The target surface covered here belongs to a transglutaminase from Piscirickettsiaceae, possibly a single domain of the protein. Strands, helices and loops all contribute to it, mixing hydrophobic side chains with acidic and basic ones. The binder is a helical minibinder of 79 residues.

Target sequence: MAKRILWRPSSPHLSVFSSIQKWLLALIFFVATASYALNQVMLDFSRFYNAVSSEYGEQRGRLAKTWQTTLEQMQGMSDLQKLQEANTFVNKVVYYQSDMSNNRVADHWSSLAETFGKGVGDCEDYAIAKYVTLRLAGVADEHLRLIYVKAFYAGRTQAHMVLGYYATPDAMPLILDNLIGEVKPASQRSDLNPVFSFNSRGLWAGLSKATTSNPMARLSRWQQVVTKLKQEGISL

Starting binder: MTKEEFEAFIEKHKDADEAEFQEALYAVAPTEEDELEELFDNWYDFVKDLLNNEDLSEEEFAKGLGHALVIFKYLQANQ

This is the structural model for those sequences.
């Protein structure tokens, strides 16, 4: 397969030693620090709690509080530990409900408040809930992809979606799945055959082949989820 | 749906929004297991062709991807 050079910006070339150049370096550092802060994933938990409890009741609101406690505990964990924690939490609190049990009028991707509030979802809802949880826990977006797969399950091929964690862009991903509790590398998931994957910054054919630089602008249902999350207090 | 029927369906509805496409799909799509497997194979080929088609505008690609996701949801709902 074709070898891809990792895209990476050049290191800034700094050859400044005057008083004016010291202030320029300080400004560059300040702008970079401010830009980093403005791009942080944010949770307004009061708004999120109200979004869950006002629509779905106090029992589901208490789940949102448990979720926040879990997020706080995750802040000190490694990425690998965060993956298992998010997979366990979401798989425990959401029950699978196929679309045959839902209205078949239009495909809908649930926001996190909808998924936690309803307590049910399909494979997309699980994967999105885990993605949002991990982003809020500090896992960088570049490490996460939503992966559409052909799955072999119960003796037949099924349409399925999972979440993948890529330590580096060409690494063997770790798979978070609602079908099993353990996070496993894709090499141990021969029942899954990837079709395409995406995140906020790219779309890939299969597990590794990049196609475009702005796929999220092209997925209207993803844009709708992101908008709804923001209304619920979650900025990605 | 045979491959030929599927390709004709895609072409006929290529400009539909997702809701229009969904209505059209649900009117003709199969429910029997063998026919659903055929639809899955046609969907797989459709996605591959979409991802490899360098001539699509951004709007055409996004619409095709939306249609592919509608079909995926139908397949998922009937499994």
């Amino acid at each position: 397969m074709a070898k891809r050079i990792l895209w990476r910006p050049s290191s800034p070339h700094l050859s400044v030693f005057s008083s004016i150049q010291k202030w320029l370096l300080a400004l560059i550092f300040f702008v970079a620090t401010a830009s980093y802060a403005l791009n942080q994933v944010m949770l307004d938990f009061s708004r999120f709690y109200n979004a869950v409890s006002s629509e779905y009741g106090e029992q589901r609101g208490r789940l949102a509080k448990t979720w926040q406690t879990t997020l706080e505990q995750m802040q000190g964990m490694s990425d690998l530990q965060k993956l298992q924690e998010a997979n366990t939490f979401v798989n425990k609190v959401v029950y699978y409900q196929s679309d045959m049990s839902n209205n078949r009028v239009a495909d809908h991707w649930s926001s996190l408040a909808e998924t936690f509030g309803k307590g049910v979802g399909d494979c997309e809802d699980y994967a999105i809930a885990k993605y949002v949880t991990l982003r809020l826990a500090g896992v960088a977006d570049e490490h996460l992809r939503l992966i559409y797969v052909k799955a072999f399950y119960a003796g037949r091929t099924q349409a399925h979606m999972v979440l993948g964690y890529y330590a580096t862009p060409d690494a063997m991903p770790l798979i978070l799945d609602n079908l099993i509790g353990e996070v496993k590398p894709a090499s141990q998931r021969s029942d899954l055959n990837p079709v395409f994957s995406f995140n906020s910054r790219g779309l890939w054919a299969g597990l590794s082949k990049a196609t475009t630089s702005n796929p999220m602008a092209r997925l209207s249902r993803w844009q709708q989820v992101v908008t709804k999350l923001k209304q619920e207090g979650i900025s990605l | 749906m045979t491959k030929e029927e599927f390709e004709a369906f895609i072409e006929k509805h290529k400009d539909a929004d997702e809701a229009e496409f969904q209505e059209a799909l649900y009117a003709v799509a199969p429910t029997e297991e063998d026919e659903l497997e055929e639809l899955f194979d046609n969907w797989y080929d459709f996605v591959k062709d979409l991802l490899n088609n360098e001539d699509l505008s951004e709007e055409e690609f996004a619409k095709g991807l939306g249609h592919a996701l509608v079909i995926f949801k139908y397949l998922q709902a009937n499994q």

All structures and binding effects described here come from a model, and experiments might tell a different story. Each mutant is compared with the parent sequence, meaning the best design so far, and its swaps are carried forward only where stated.

## Mutant 1: Y44->F and K73->R

Binder Y44, in helix 3, rests on target V195. Binder K73, in helix 4, touches target D107 and forms salt bridges with D99, D122 and E124. What happens when both receive conservative swaps?

Prediction: Binding is greatly reduced, and the model cannot place the binder reliably. The missing hydroxyl, the bulkier charged group or both could be responsible.

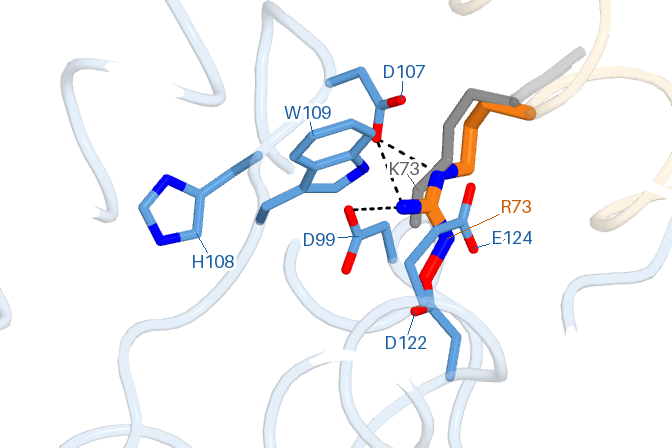
K73->R near target D99, D107, D122 and E124, with the old side chain gray, the new one orange and target residues blue. Here and below, any dashes link polar atoms that lie close in one sampled model; a bond that most other predictions lack is treated as absent in the text.

## Mutant 2: F61->S

Binder F61, in helix 4, lies against target L203. How does a small polar serine fare in place of this ring?

Prediction: Binding is improved, and F61->S enters the parent sequence. S61 hydrogen-bonds to target R218, which binder L65 now also touches, while binder L51 and L69 reach target F196. These gains apparently outweigh the loss of two polar links, from binder E58 to target R218 and from binder Q76 to target E124.

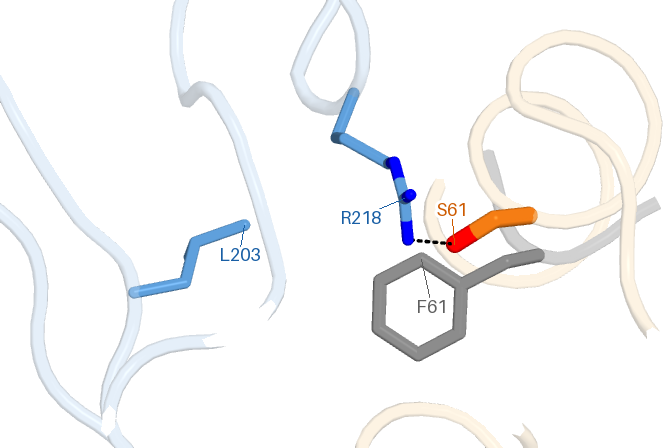
F61->S beside target L203 and R218.

## Mutant 3: E33->D

In the parent sequence, E33 of helix 3 only grazes target R156. Does shortening it by one carbon matter?

Prediction: The effect is strongly negative, with no dependable binding arrangement. So faint a contact does not explain this, though aspartate's lower preference for helices may contribute.

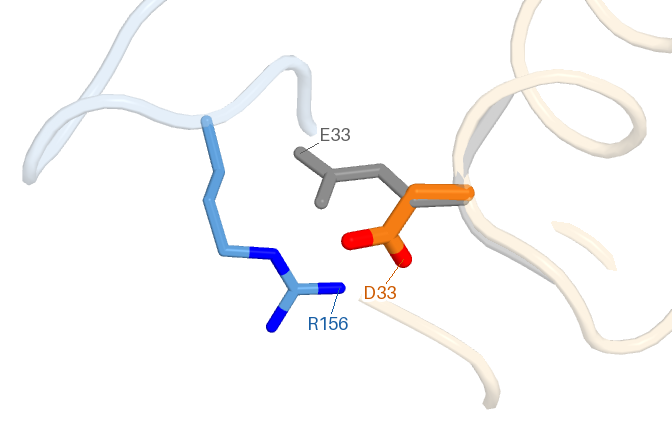
E33->D, overlaid on the earlier design's pose, with target R156.

## Mutant 4: Y44->L

Binder Y44 sits against the hydrophobic target residue V195. What does leucine do in its place?

Prediction: This mutant is far less likely to bind, and the model finds no convincing placement for it. Hydrophobic character alone seems insufficient at this position.

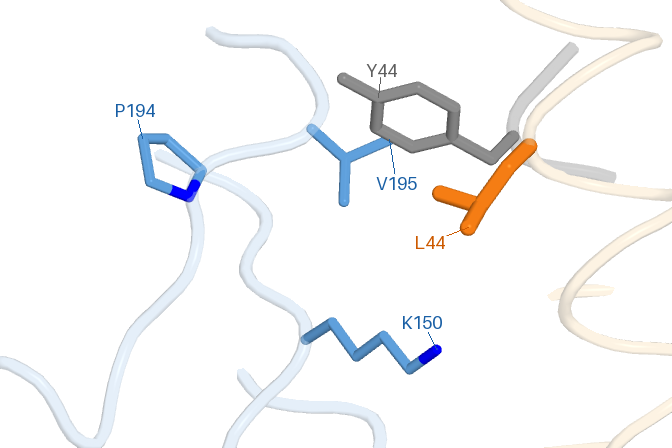
Y44->L with target K150, P194 and V195.

## Mutant 5: Y44->T

Threonine is short, branches close to the backbone and carries a hydroxyl. How does it compare with binder Y44 against target V195?

Prediction: The swap is beneficial, and the parent sequence takes it on. T44 keeps the contact with V195, and binder Q22 gains one with target V105. A compact, partly polar side chain may fit here better than leucine does, although the contacts do not settle why.

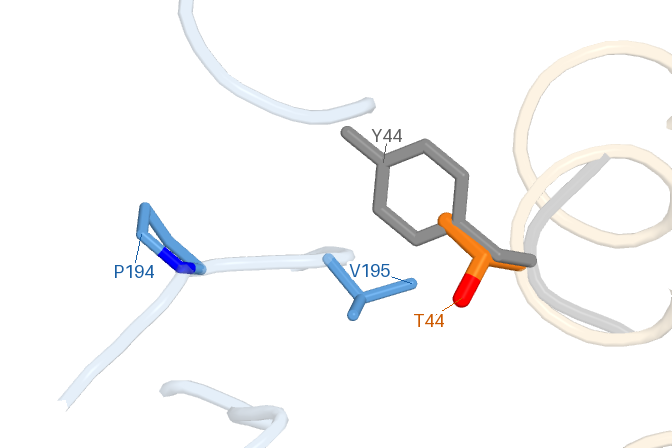
Y44->T next to target P194 and V195.

## Mutant 6: L51->M

Binder L51, in helix 3, nestles among target F196, L203 and A205. What follows from making it a longer, more flexible methionine?

Prediction: Binding is reduced. M51 touches the same residues, but binder L65 shifts its contacts from target R218 to F196 and L203, and binder S61 loses its hydrogen bond to R218. The salt bridge from binder E37 to target K150 also goes, so the cost may lie in disturbing other parts of the interface.

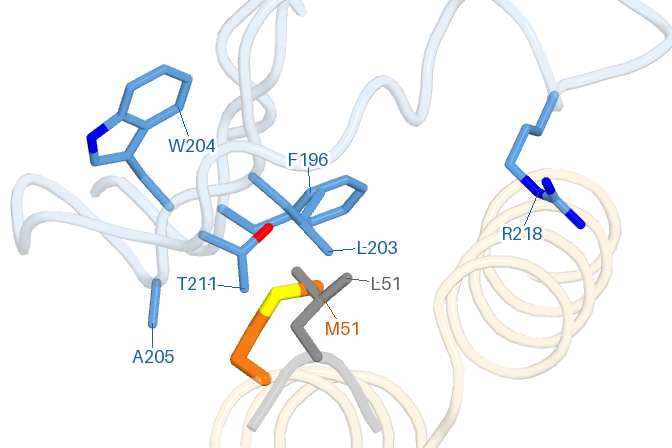
L51->M among target F196, L203, A205 and R218.

## Mutant 7: E18->R

Binder E18, in helix 2, forms a salt bridge with target R221. What if its charge is reversed?

Prediction: The swap is highly deleterious. R18 finds a salt bridge and a backbone hydrogen bond with target D107, but it remains close to the positive R221. The new partner probably cannot make up for turning attraction into repulsion.

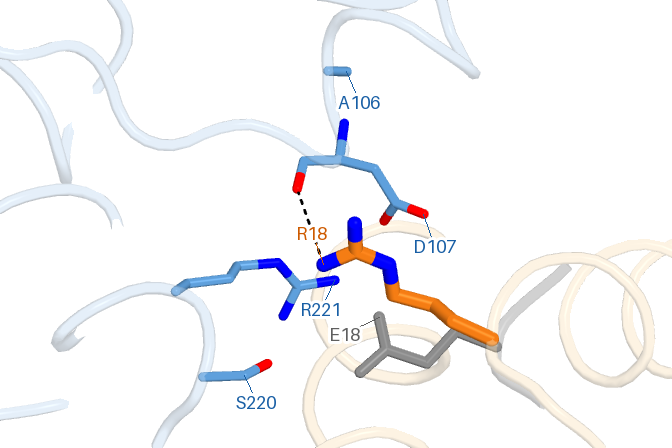
E18->R near target D107 and R221.

## Mutant 8: E18->K and Q76->A

Binder E18 pairs with target R221, while binder Q76, in helix 4, touches target A159 and hydrogen-bonds to its backbone. How do lysine and alanine serve at these sites?

Prediction: Binding is sharply reduced. K18 pairs with target D107 while sitting near R221, and A76 hardly reaches A159. Either swap could contribute, but the resemblance to E18->R suggests that positive charge is unwelcome at position 18.

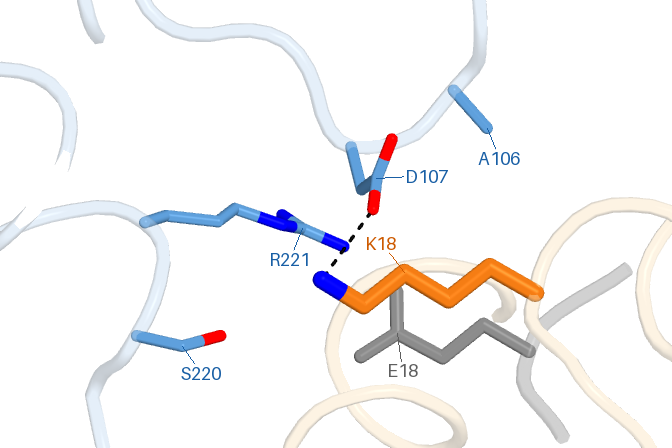
E18->K near target D107 and R221.

## Mutant 9: L25->F

Binder L25, in helix 2, has no lasting contact with the target. Does a larger aromatic side chain change anything?

Prediction: Binding is essentially unchanged. F25 does not engage the target either, which probably explains the tolerance. The salt bridge from binder E37 to target K150 disappears without evident cost.

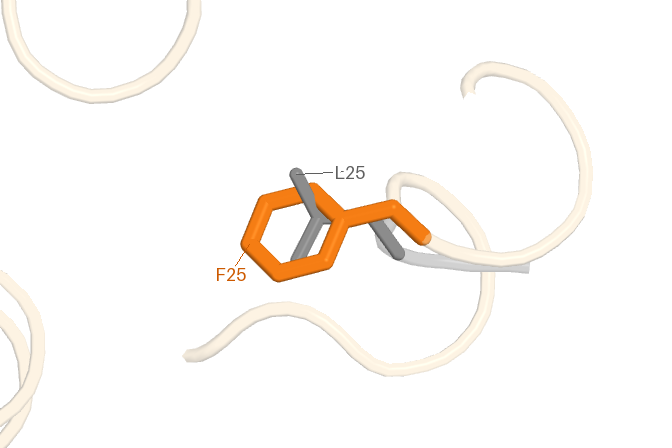
L25->F, with no target residue near enough to be drawn.

## Mutant 10: Q79->H

The binder's terminal residue, Q79, touches target Q158 and makes backbone-mediated hydrogen bonds with R156 and A159. What is the effect of histidine here?

Prediction: The swap is about neutral. H79 bonds to the backbone of target T157 instead, and binder Q76 lets go of target A159. This end of the binder seems to have more than one workable arrangement.

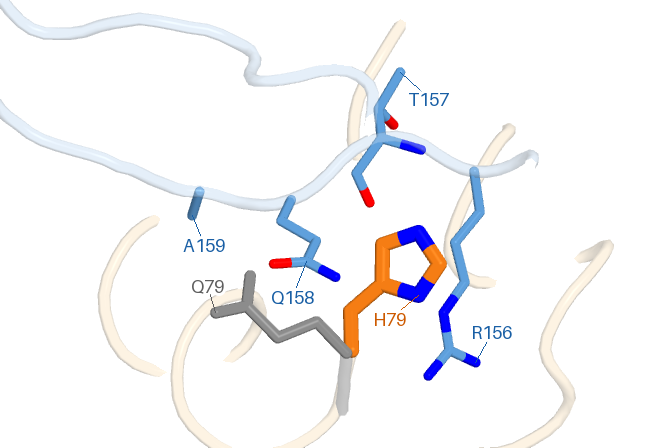
Q79->H alongside target R156, T157, Q158 and A159.

## Mutant 11: L65->Y

Binder L65, in helix 4, leans on target R218 and L219. How does that site respond to tyrosine?

Prediction: The effect is negative. Y65 keeps both contacts and adds target L203, but binder L51 and L69 come away from target F196. The rigid ring may gain its own contact at its neighbours' expense.

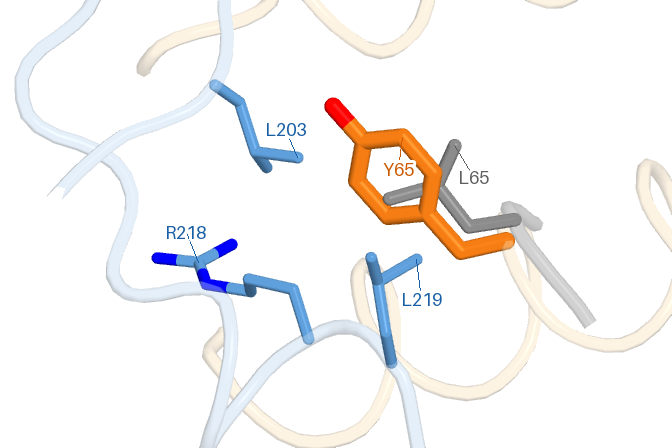
L65->Y with target L203, R218 and L219.

## Mutant 12: Q22->D and L65->M

Binder Q22, in helix 2, touches target V105 and hydrogen-bonds to its backbone, and binder L65 meets target R218 and L219. What comes of changing both?

Prediction: Binding stays about the same. D22 trades V105 for a salt bridge with target R104, and M65 lies against target F196 and L219. Each may be an even exchange, or their effects may cancel.

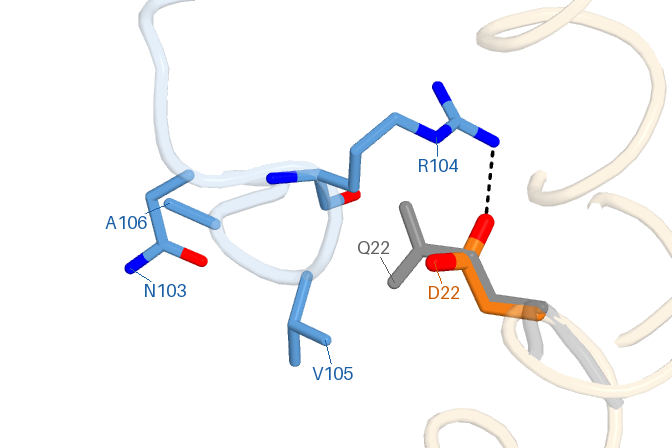
Q22->D beside target N103, R104, V105 and A106.

## Mutant 13: D41->S

In the parent sequence, D41 of helix 3 forms a salt bridge with target K150. Can an uncharged serine stand in?

Prediction: The mutant is much less likely to bind. S41 makes no persistent target contact, and binder Q76 loses its hydrogen bond to target A159. The charge pair probably helps hold helix 3 against the target's strands.

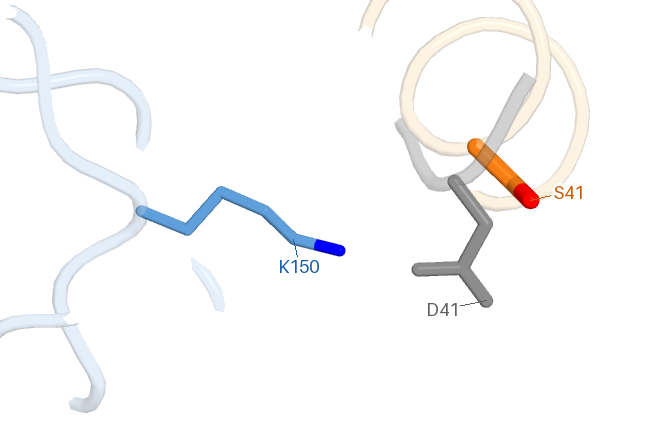
D41->S with target K150.

## Mutant 14: F40->I and E58->D

Binder F40, in helix 3, covers target K150, T157, Q158 and A159. Binder E58, in helix 4, just brushes target N214 and A217. What happens when both get smaller?

Prediction: The effect is positive, and both swaps join the parent sequence. I40 keeps the old contacts except A159, while D58 forms a salt bridge with target R218. Binder W43 moves from target F196 to Y148, and binder E37 gives up target K150 and bonds to the backbone of T157. The new charge pair and the repacking are both plausible causes, and neither swap can be credited alone.

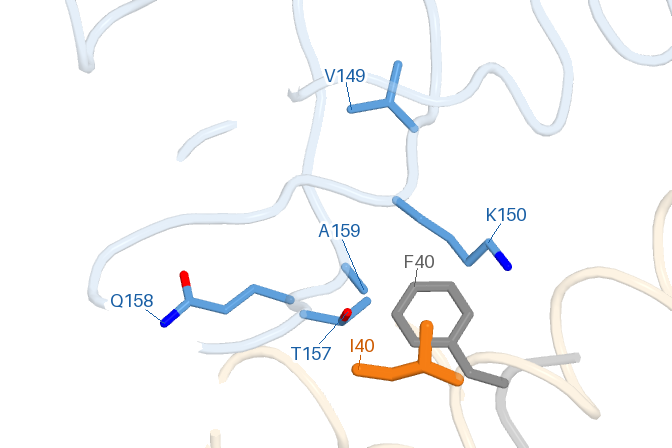
F40->I among target K150, T157, Q158 and A159.

## Mutant 15: Q22->A

Binder Q22 still lies on target V105 and bonds to its backbone. What does trimming it to alanine do?

Prediction: The effect is roughly neutral. A22 only skims target A106, and binder K73 gains a salt bridge with target D99. Either the glutamine's contacts add little, or that gain offsets their loss.

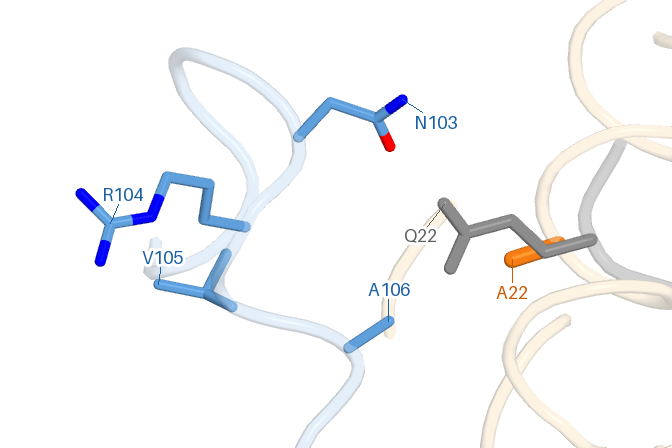
Q22->A near target V105 and A106.

## Mutant 16: L65->S

Binder L65 contacts target R218 and L219, one helical turn from binder S61. How does a serine fare here?

Prediction: Binding is greatly reduced. S65 scarcely reaches R218, and contacts from binder A62 to target R218 and from binder K48 to target V195 vanish. Together with the tyrosine and methionine results, this suggests a need for a medium-sized hydrophobic side chain.

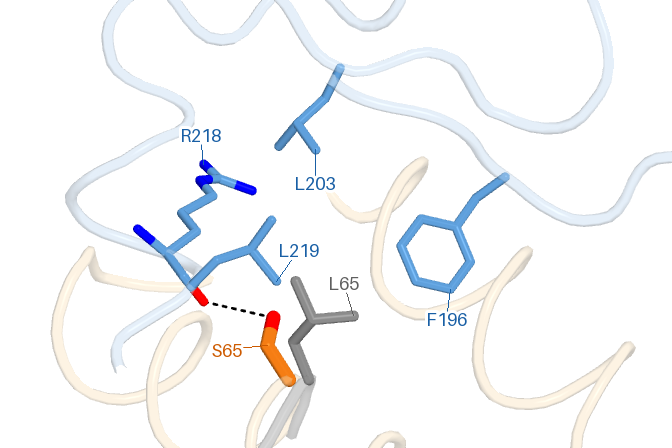
L65->S with target F196, L203, R218 and L219.

## Mutant 17: L75->G

Binder L75, late in helix 4, rests against target A159. What if the side chain is removed altogether?

Prediction: The swap is strongly deleterious. G75 has no stable target contact, and binder E37, T44 and L69 lose interactions with target T157, K150 and W109, respectively. Glycine removes hydrophobic surface and may also loosen the helix, which could account for such scattered losses.

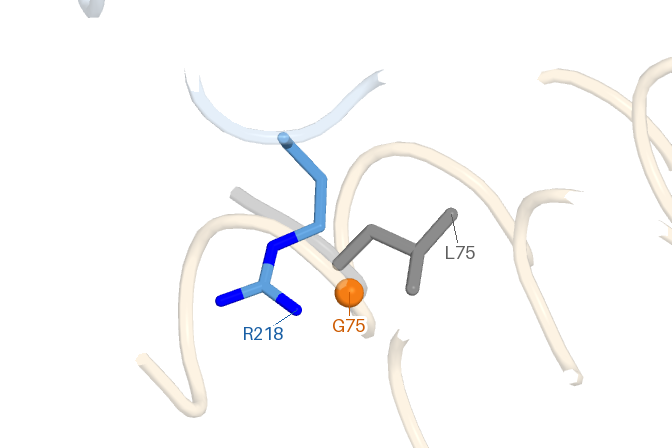
L75->G, with the old binder overlaid on the new pose and target R218 drawn.

## Mutant 18: L51->Y and Q79->Y

Binder L51 touches target F196 and A205, while binder Q79 touches target Q158 and bonds to the backbone of A159. What does tyrosine at both positions bring?

Prediction: Binding becomes far less likely. Y51 keeps its neighbours, adds target T211 and bonds to the backbone of V195. Y79 shifts to target R156 and T157, which binder E33 and E37 no longer touch. Crowding by either ring is possible, but their effects cannot be separated.

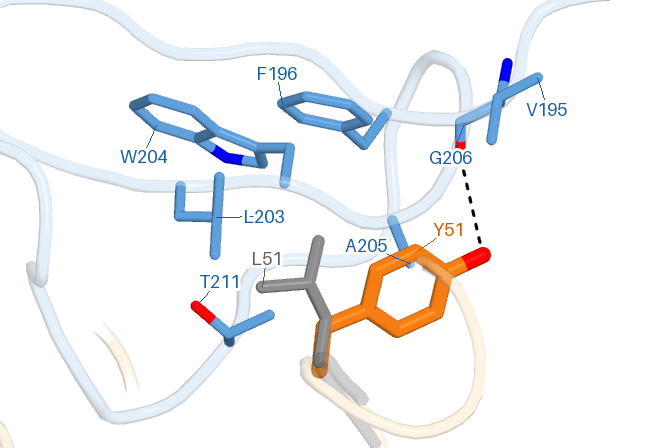
L51->Y among target V195, F196, A205 and T211.

## What this target wants

The best design overall is mutant 14, which carries F40->I, Y44->T, E58->D and F61->S. Its predicted binding is greatly improved over the start, and its interface is modelled with confidence.

Final binder: MTKEEFEAFIEKHKDADEAEFQEALYAVAPTEEDELEELIDNWTDFVKDLLNNEDLSDEESAKGLGHALVIFKYLQANQ

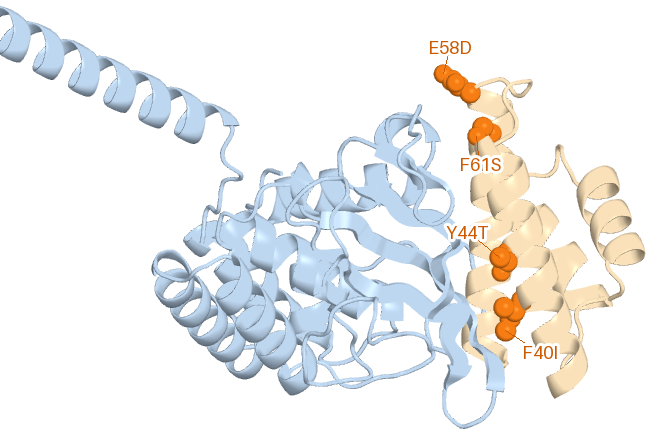
The whole final complex, with the target pale blue, the binder pale orange and the side chains that differ from the start as orange spheres.

The predictions favor acidic binder residues facing the target's basic ones: E18 opposite R221 and D41 opposite K150. Target R218 is met by a small hydrogen-bonding side chain, binder S61, and by binder D58, whose benefit is seen only together with I40.

For packing, they favor moderate size. Binder L51 suits target F196 and A205, L65 suits target R218 and L219, and L75 suits target A159, while compact T44 does better on target V195 than tyrosine or leucine. In the modelled complex, binder W43, L69 and F72 also gather around target Y148, and binder K73 pairs with target D122 and E124, though no single swap tests these roles.

Binder positions 22, 25 and 79 appear tolerant of some change. The predictions argue against positive charge at 18, loss of the acid at 41, aspartate at 33, methionine at 51, a bulky ring or small polar group at 65, and glycine at 75.